The target is the ribosomal processing cysteine protease Prp from Bacillaceae.

Target sequence: MTKITIERIKDGRIGSFKISGHAFFSDYGTDIVCAGISAVSVGTVNALEAICHIDSEINTVIDEKKGFLKYQLPVDLNDDDMQKAQLILEAMIVSLQTIAASYGDYVTINE

Starting antibody Fv, numbered sequentially along each chain: VH: QVQLVQSGAEVKKPGASVKVSCKGSGYTFTNPYYHWVRQAPGQRLEWIGEIDTGRGRSKYNQKFKGRVTLTVDISASTAYMELSSLRSEDTAVYYCARTRFFFSLVIWGQGTLVTVSS VL: DVVMTQSPLSLPVTPGEPASISCRSSQSYENKSLSNPANWYLQKPGQSPQLLIYGLEFRASGVPDRFSGSGSGTDFTLKISRVEAEDVGVYYCMQKLNGKKTFGQGTKVEIK

A model of the two together, with the target as the first chain:
Amino acid sequence: MTKITIERIKDGRIGSFKISGHAFFSDYGTDIVCAGISAVSVGTVNALEAICHIDSEINTVIDEKKGFLKYQLPVDLNDDDMQKAQLILEAMIVSLQTIAASYGDYVTINE
Amino acid sequence: QVQLVQSGAEVKKPGASVKVSCKGSGYTFTNPYYHWVRQAPGQRLEWIGEIDTGRGRSKYNQKFKGRVTLTVDISASTAYMELSSLRSEDTAVYYCARTRFFFSLVIWGQGTLVTVSS
Amino acid sequence: DVVMTQSPLSLPVTPGEPASISCRSSQSYENKSLSNPANWYLQKPGQSPQLLIYGLEFRASGVPDRFSGSGSGTDFTLKISRVEAEDVGVYYCMQKLNGKKTFGQGTKVEIK
């Protein structure tokens, strides 16, 4: 089961997210779930770098074999980049919720 | 399998320019960046820059800014590095490389020797 | 400028013995970052570099478990528990520092 955890700071903005679990090597159904979660989450990290100029290497930990990813949003972004980053991250959450709605036995999202 | 195949060796005079190509093939579910790295004889690896295949944006090592231009031809799956105003110290093997999902340079071309001599 | 400094620069070894290579960056991520993304590459004679270790401690696909990476702050170490003849070549550490990928000087490992 893939576990997705979203952490928000006091004002409701997203501060970090974590993805963990054994989604990559299940024998059935979960290959689609793993591919979808990977595409959305990795794509989001790349978008934050390309659009918001956030260095992804120092703000991300990944263990590709275990399907683990942790992302930490920098707190010292200027207001414009922070606003864009929040929009990108909220879009990621909606996409992950869409996957979880169809595959709830394989994915949970905790906020 | 993802492969990167580079153009052949080049000999240039000081002041000239060189354009090295890097053609990708195979499955490419990778980060959208091409990176360029060079190695002068007996010296360390030196990162030149990167180009984003999706947006066409480049970042350059400040050492080469103003002399290097990175481009891509998405339809041909080919990245290019052009280095101008060549000097003898630009003699090196030039590599293209790509990351997988993240940050490490996993896929490397075979290298292109560029020799700059009078 | 930000630099990566390796030690030793030359490391003659006897097959079957351990080897250790140190790398220090001139810049730390500890106070502002989630990870210490040190990477290690091996360049065998006449070949392109190949990735050994990414993200400080994770072995790349096909890399034997005799290779391990560790470190904290600005100090990183690559260890080979038992050197084999195929391990000869130049080892490079690398980090992305101030927006550019920065390699160490290299450590030449050779059989004595």
């Amino acid at each position: 089961m893939t576990k997705i955890t979203i952490e928000r700071i006091k004002d409701g903005r997203i501060g970090s997210f974590k993805i963990s679990g054994h989604a990559f090597f299940s024998d059935y159904g979960t290959d689609i779930v793993c591919a979808g979660i990977s595409a959305v989450s990795v794509g989001t990290v790349n978008a934050l770098e390309a659009i918001c100029h956030i260095d992804s290497e120092i703000n991300t930990v990944i263990d590709e074999k275990k399907g683990f990813l942790k992302y930490q949003l920098p707190v010292d972004l200027n207001d414009d980049d922070m606003q864009k980053a929040q929009l990108i991250l909220e879009a990621m959450i909606v996409s992950l919720q869409t996957i979880a709605a169809s595959y709830g036995d394989y994915v949970t999202i905790n906020e | 399998q993802v492969q990167l195949v580079q153009s052949g060796a080049e000999v240039k005079k000081p002041g000239a320019s060189v354009k090295v190509s890097c053609k990708g093939s195979g499955y490419t579910f990778t980060n959208p960046y091409y990176h360029w790295v060079r190695q002068a004889p007996g010296q360390r690896l030196e990162w030149i820059g990167e180009i984003d295949t999706g947006r066409g944006r480049s970042k350059y090592n400040q050492k080469f800014k103003g002399r290097v231009t990175l481009t891509v031809d998405i339809s041909a799956s080919t990245a290019y590095m052009e280095l101008s105003s060549l000097r003898s110290e630009d003699t090196a093997v030039y590599y293209c490389a790509r990351t997988r999902f993240f940050f490490s340079l996993v896929i490397w071309g075979q290298g292109t020797l560029v020799t700059v001599s009078s | 400028d930000v630099v990566m400094t390796q030690s030793p620069l030359s490391l003659p070894v006897t097959p079957g013995e351990p080897a250790s290579i140190s790398c220090r960056s001139s810049q730390s991520y500890e106070n502002k970052s989630l990870s210490n993304p040190a990477n290690w590459y091996l360049q065998k004679p006449g070949q392109s570099p190949q990735l050994l270790i990414y993200g400080l401690e994770f072995r790349a696909s096909g890399v034997p478990d005799r290779f391990s990476g560790s470190g904290s702050g600005t100090d990183f170490t690559l260890k080979i528990s038992r050197v084999e003849a195929e391990d000869v070549g130049v080892y490079y550490c690398m980090q992305k520092l101030n927006g550019k990928k920065t390699f160490g000087q290299g450590t030449k490992v050779e059989i004595k």

All structures and all effects of sequence changes are computed predictions, not measurements.

The first mutant, L:R59E, improves predicted binding (H: and L: mark the binder's heavy and light chains; unprefixed residues are the target's). In CDR-L2, L:R59 only grazes K65, whereas the glutamate forms a salt bridge with it. Placing an opposite charge beside this lysine probably explains the gain, along with new contacts from L:N36 to I58 and L:F58 to I62. This mutant becomes the working design, the reference for comparison until another surpasses it.

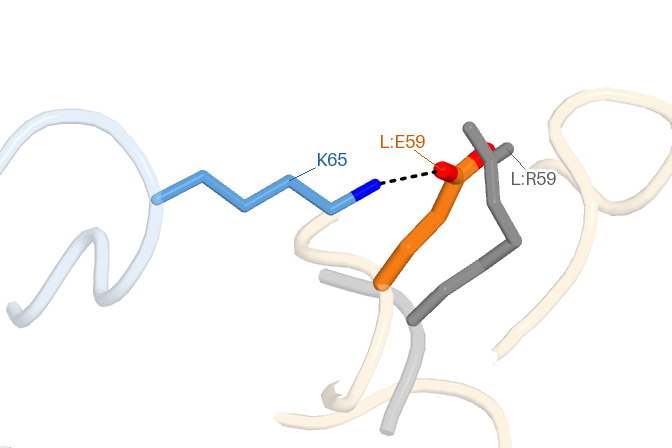
L:R59E beside K65, with the old side chain gray, the new one orange and the target residue blue. Throughout, dashed lines are the polar contacts of just the one model drawn; the text follows the consensus of the predictions, so the two can differ.

Predicted binding after L:S33Y+L:N36K is stronger. Within CDR-L1, a serine that skims N59 becomes a tyrosine resting against I58, while position L:36 gives up its own I58 contact. L:K32 gains a salt bridge to D76, and L:L34 and L:S35 hydrogen-bond to the backbone of I58 and E57, respectively. These gains apparently outweigh lost contacts from L:N39, L:F58 and L:K96. Neither substitution can be credited alone, and both are kept.

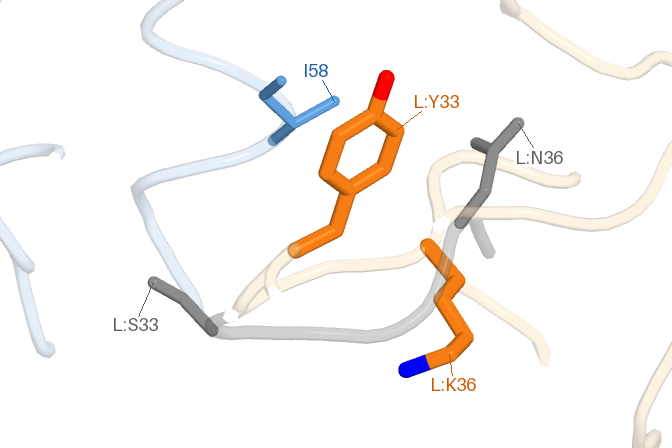
L:S33Y+L:N36K near I58, with the old binder superposed on the new pose.

With H:F29R+L:Y54L in place, the Fv is predicted to bind far more loosely. In the working design, H:F29 of CDR-H1 lies against Y28 and A39, and framework residue L:Y54 hydrogen-bonds to the backbone of I62 and E64. A leucine side chain cannot make those bonds, but the mutant has no reliable modelled arrangement, so the cause is uncertain. Neither change is kept.

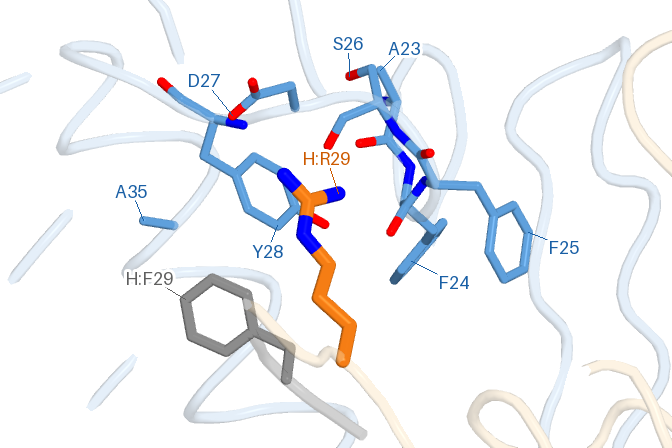
H:F29R overlaid on the earlier pose, with target residues A23 to Y28 and A35.

H:P32G+L:L34F is strongly unfavorable for predicted binding. H:P32 in CDR-H1 only brushes N46, while L:L34 in CDR-L1 pairs backbones with I58 and nestles among N59, T60, V61, K70 and Q72. Phenylalanine may crowd this site, or glycine may loosen the heavy-chain loop; the complex is too uncertain to tell. The pair is dropped.

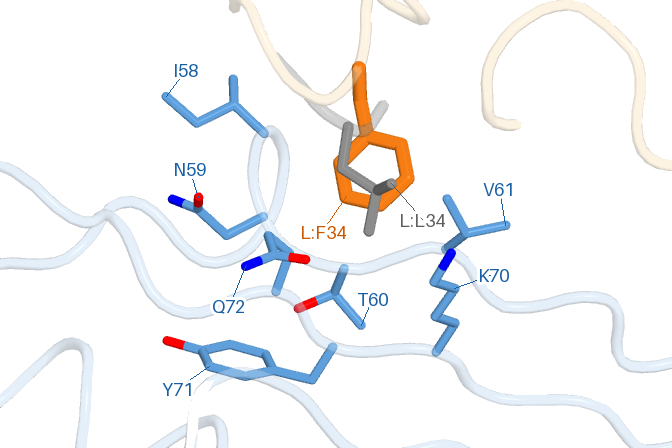
L:L34F among I58 to V61 and K70 to Q72.

For H:R100Y+L:P37A, the result is that computed binding deteriorates sharply. Beforehand, H:R100 in CDR-H3 touches F25 and hydrogen-bonds to its backbone, and L:P37 in CDR-L1 sits against E57 and I58. The mutant cannot be placed with confidence. Loss of either the arginine's interactions or the proline's rigidity could be responsible, and the working design stands.

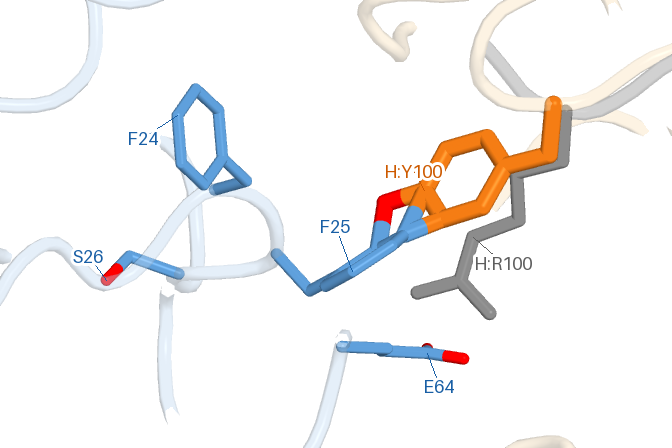
H:R100Y near F24, F25, S26 and E64.

Modelled binding after H:R100F+L:Y33N is about the same. Phenylalanine retains the F25 contact without the hydrogen bond, asparagine still meets I58, and H:S104 gains a hydrogen bond to E57. Neither original side chain appears indispensable in this setting, but the pair offers no advantage and is not retained.

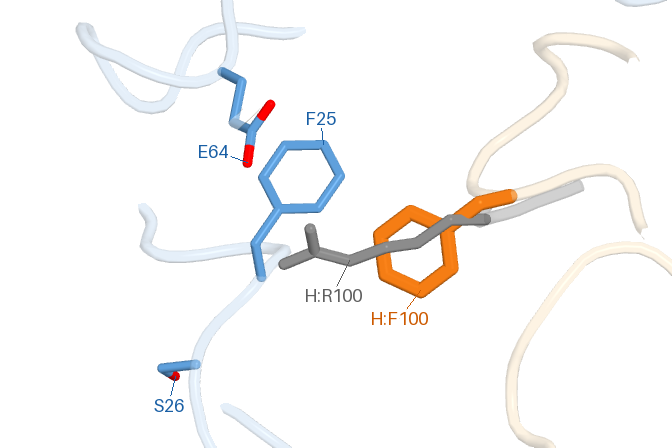
H:R100F near F25, S26 and E64.

Once L:L34D+L:A60I is introduced, the Fv is expected to bind much more loosely. Aspartate puts a charge where leucine lay against N59 to V61, plausibly at a cost in packing and desolvation. L:A60 in CDR-L2 scarcely reaches E64, though a bulkier isoleucine could also be disruptive. No dependable structure emerges to separate these effects, and both changes are discarded.

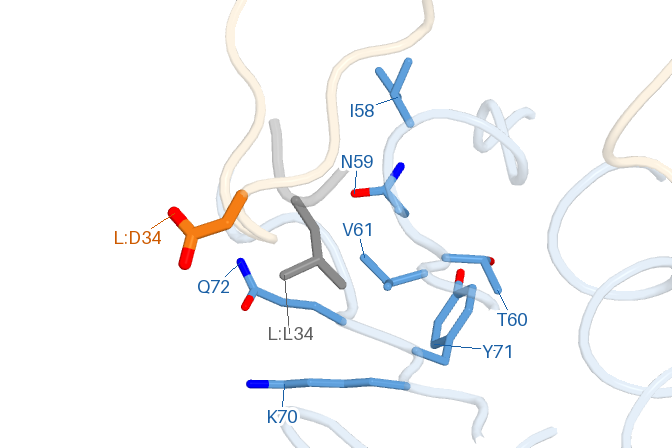
L:L34D overlaid on the earlier pose, with I58 to V61 and K70 to Q72.

L:Y54R+L:K96R is highly unfavorable for modelled binding. It replaces both the tyrosine that bonds to the I62 and E64 backbone and the CDR-L3 lysine that forms salt bridges with D55 and E57. Because L:K96R preserves the charge, losing the tyrosine is the more natural suspect, although the mutant's placement is unresolved and arginine's shape could matter too. The working design is unchanged.

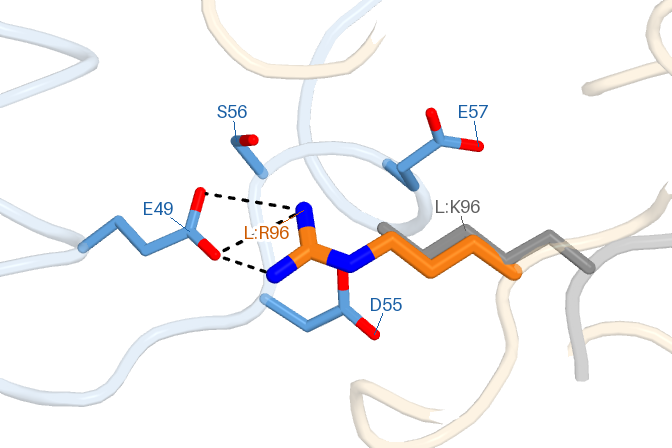
L:K96R near E49, D55, S56 and E57.

The takeaway for H:F29K is that predicted binding holds roughly steady. The ring's contacts with Y28 and A39 disappear and the lysine finds no stable partner, while the L:V63 backbone gains a hydrogen bond to K65. An aromatic residue thus seems unnecessary at H:29, which casts suspicion on L:Y54L in the earlier H:F29R+L:Y54L mutant. This mutant does not replace the working design.

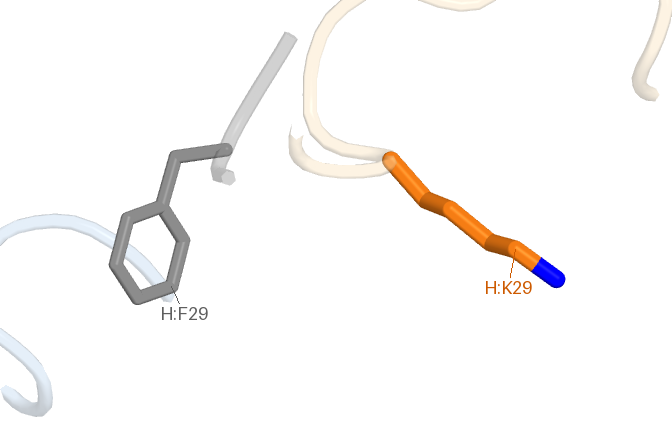
H:F29K, with the old binder superposed on the new pose and no target residue near enough to draw.

Computed binding after H:F29K+H:D52L is stronger. In CDR-H2, an aspartate without a lasting target contact becomes a leucine that leans on A50. H:K29, in place of the ring against Y28 and A39, now forms a salt bridge with D27, hydrogen-bonds to the S26 backbone and touches S38. Hydrogen bonds appear from the H:T30 backbone to N46 and from H:Y33 to E49, and H:R100 pairs with D27, although some packing on F25, K70 and E57 is lost. Since H:F29K alone is neutral, the leucine appears to make the difference, perhaps by seating the heavy chain more closely. Whether it needs the lysine is untested, and both enter the working design.

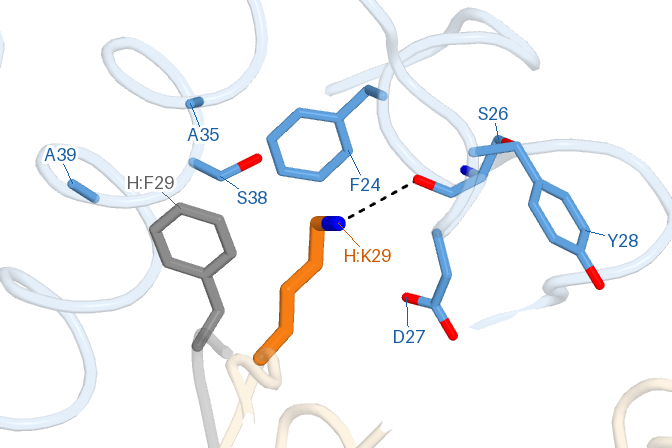
H:F29K with nearby target residues including S26, D27, Y28, S38 and A39.

With H:R55D+L:E59R, the Fv is predicted to hold the target far more loosely. Position H:55 in CDR-H2 loses its contact with A50, and the restored L:R59 puts a positive charge beside K65 where there was a salt bridge. H:K29 also disengages from S26, D27 and S38. Repulsion at K65 fits the first mutant's result, though the aspartate may add to the loss. Both are rejected.

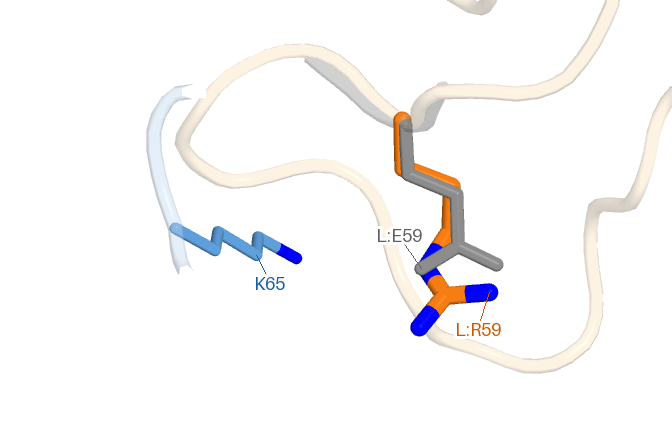
L:E59R beside K65, with the old binder superposed on the new pose.

L:Y33I+L:Y54F is markedly unfavorable for predicted binding. Isoleucine replaces the ring lying on I58, and phenylalanine removes the hydroxyl with which L:Y54 reaches the I62 and E64 backbone. No trustworthy pose results, and neither change is kept. L:33 tolerated asparagine, whereas every mutant altering L:Y54 fares badly. This points to the hydroxyl, although L:Y54 is never changed alone.

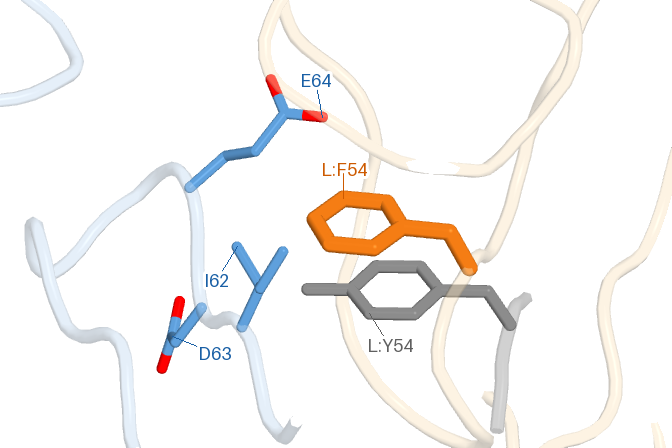
L:Y54F near I62, D63 and E64.

For H:S104G, the outcome is that modelled binding stays about level. This CDR-H3 serine has only a glancing contact with E57, while glycine hydrogen-bonds to it through the backbone. H:R57 gains packing on H53, but the H:K29 salt bridge to D27 is lost, as are contacts from H:F102 to I62 and H:F103 to E64. The changes seem to cancel, and serine stays.

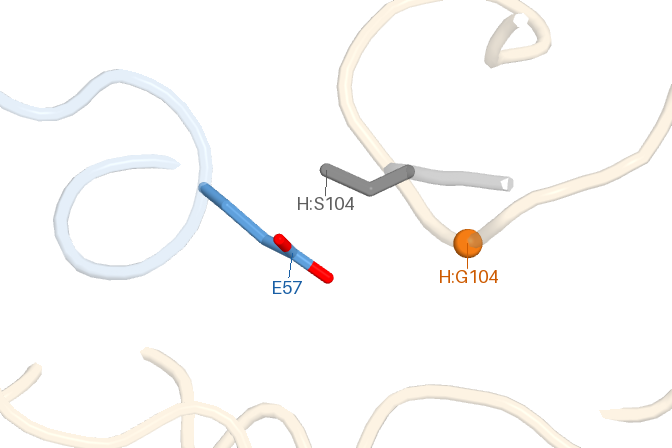
H:S104G beside E57.

Predicted binding after H:R55H+L:F58W is much weaker. Histidine fails to maintain the arginine's contact with A50, while tryptophan in CDR-L2 covers V61 and D63 as phenylalanine did. H:F102 picks up L69, but H:K29 loses its D27 salt bridge and H:R100 loses its F25 hydrogen bond and E64 packing. The lost A50 contact echoes H:R55D and suggests a role for H:R55, without excluding an effect of the larger ring. The pair is set aside.

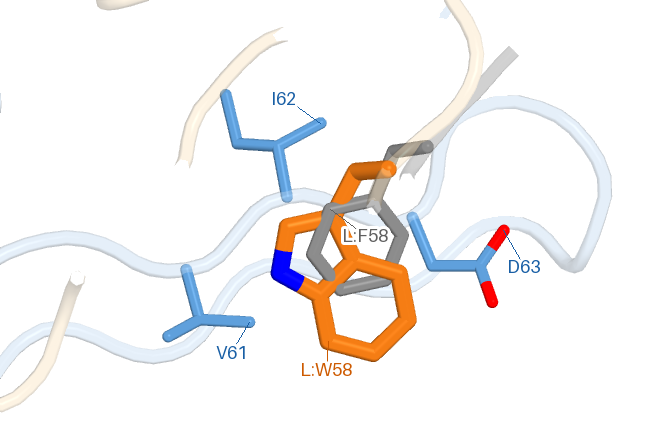
L:F58W near V61, I62 and D63.

Once L:S35N+L:F58M is introduced, the Fv is expected to bind more loosely. In CDR-L1, asparagine preserves the serine's hydrogen bonds and adds contacts with I58, T60 and V61. Methionine keeps the ring's contact with D63 but not V61. Farther away, H:K29 and H:R100 lose their D27 salt bridges, and H:R100 trades its F25 hydrogen bond for packing. These losses may outweigh the gains, and neither substitution is kept.

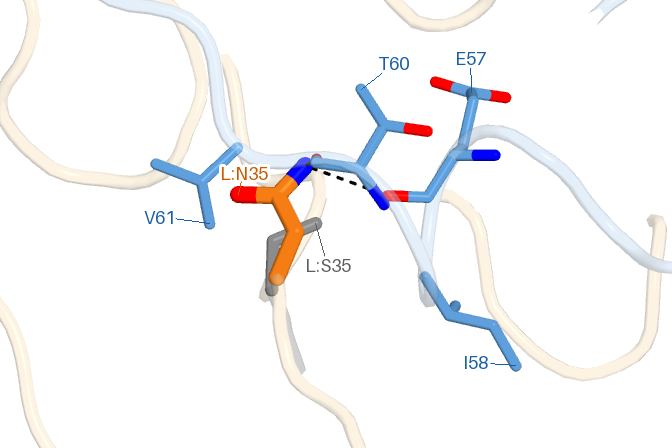
L:S35N near E57, I58, T60 and V61.

The best design overall carries H:F29K+H:D52L+L:S33Y+L:N36K+L:R59E. It has a confidently modelled interface and is predicted to bind far better than the starting Fv.

Final sequence: VH: QVQLVQSGAEVKKPGASVKVSCKGSGYTKTNPYYHWVRQAPGQRLEWIGEILTGRGRSKYNQKFKGRVTLTVDISASTAYMELSSLRSEDTAVYYCARTRFFFSLVIWGQGTLVTVSS VL: DVVMTQSPLSLPVTPGEPASISCRSSQSYENKYLSKPANWYLQKPGQSPQLLIYGLEFEASGVPDRFSGSGSGTDFTLKISRVEAEDVGVYYCMQKLNGKKTFGQGTKVEIK

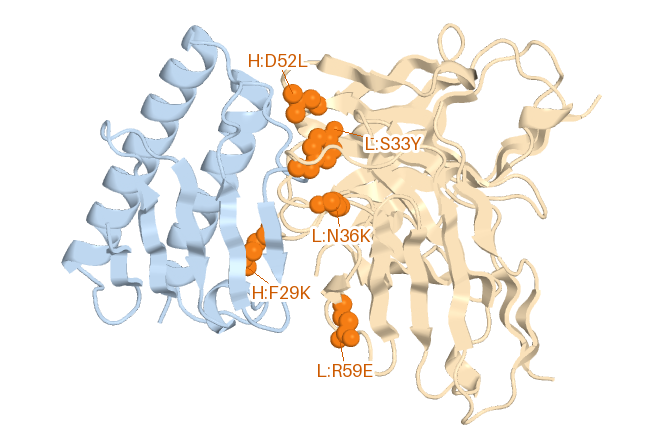
The final complex, with the target pale blue, the binder pale orange and side chains that differ from the start as orange spheres.

The predictions favor a binder that combines hydrophobic packing with complementary charges. H:F101, H:F102 and H:F103, which are never varied, together cover a patch including F24, F25, V42, V45 and I62. The clearest charge preference is for an acid at L:59, facing K65. Basic residues meet the target's acids: H:K29 and H:R100 at D27, L:K96 at D55 and E57, and L:K32 at D76. Near A50, leucine is favored over aspartate at H:52, at least alongside H:K29. CDR-L1 follows the target backbone from E57 to T60 through L:L34 and L:S35, with L:Y33 and L:P37 against I58.

On the less direct evidence of paired substitutions, the predictions also favor keeping tyrosine at L:54, leucine at L:34, arginine at H:55 and phenylalanine at L:58. They argue against a positive charge beside K65, an acidic or aromatic residue at L:34, and removal of the L:Y54 hydroxyl.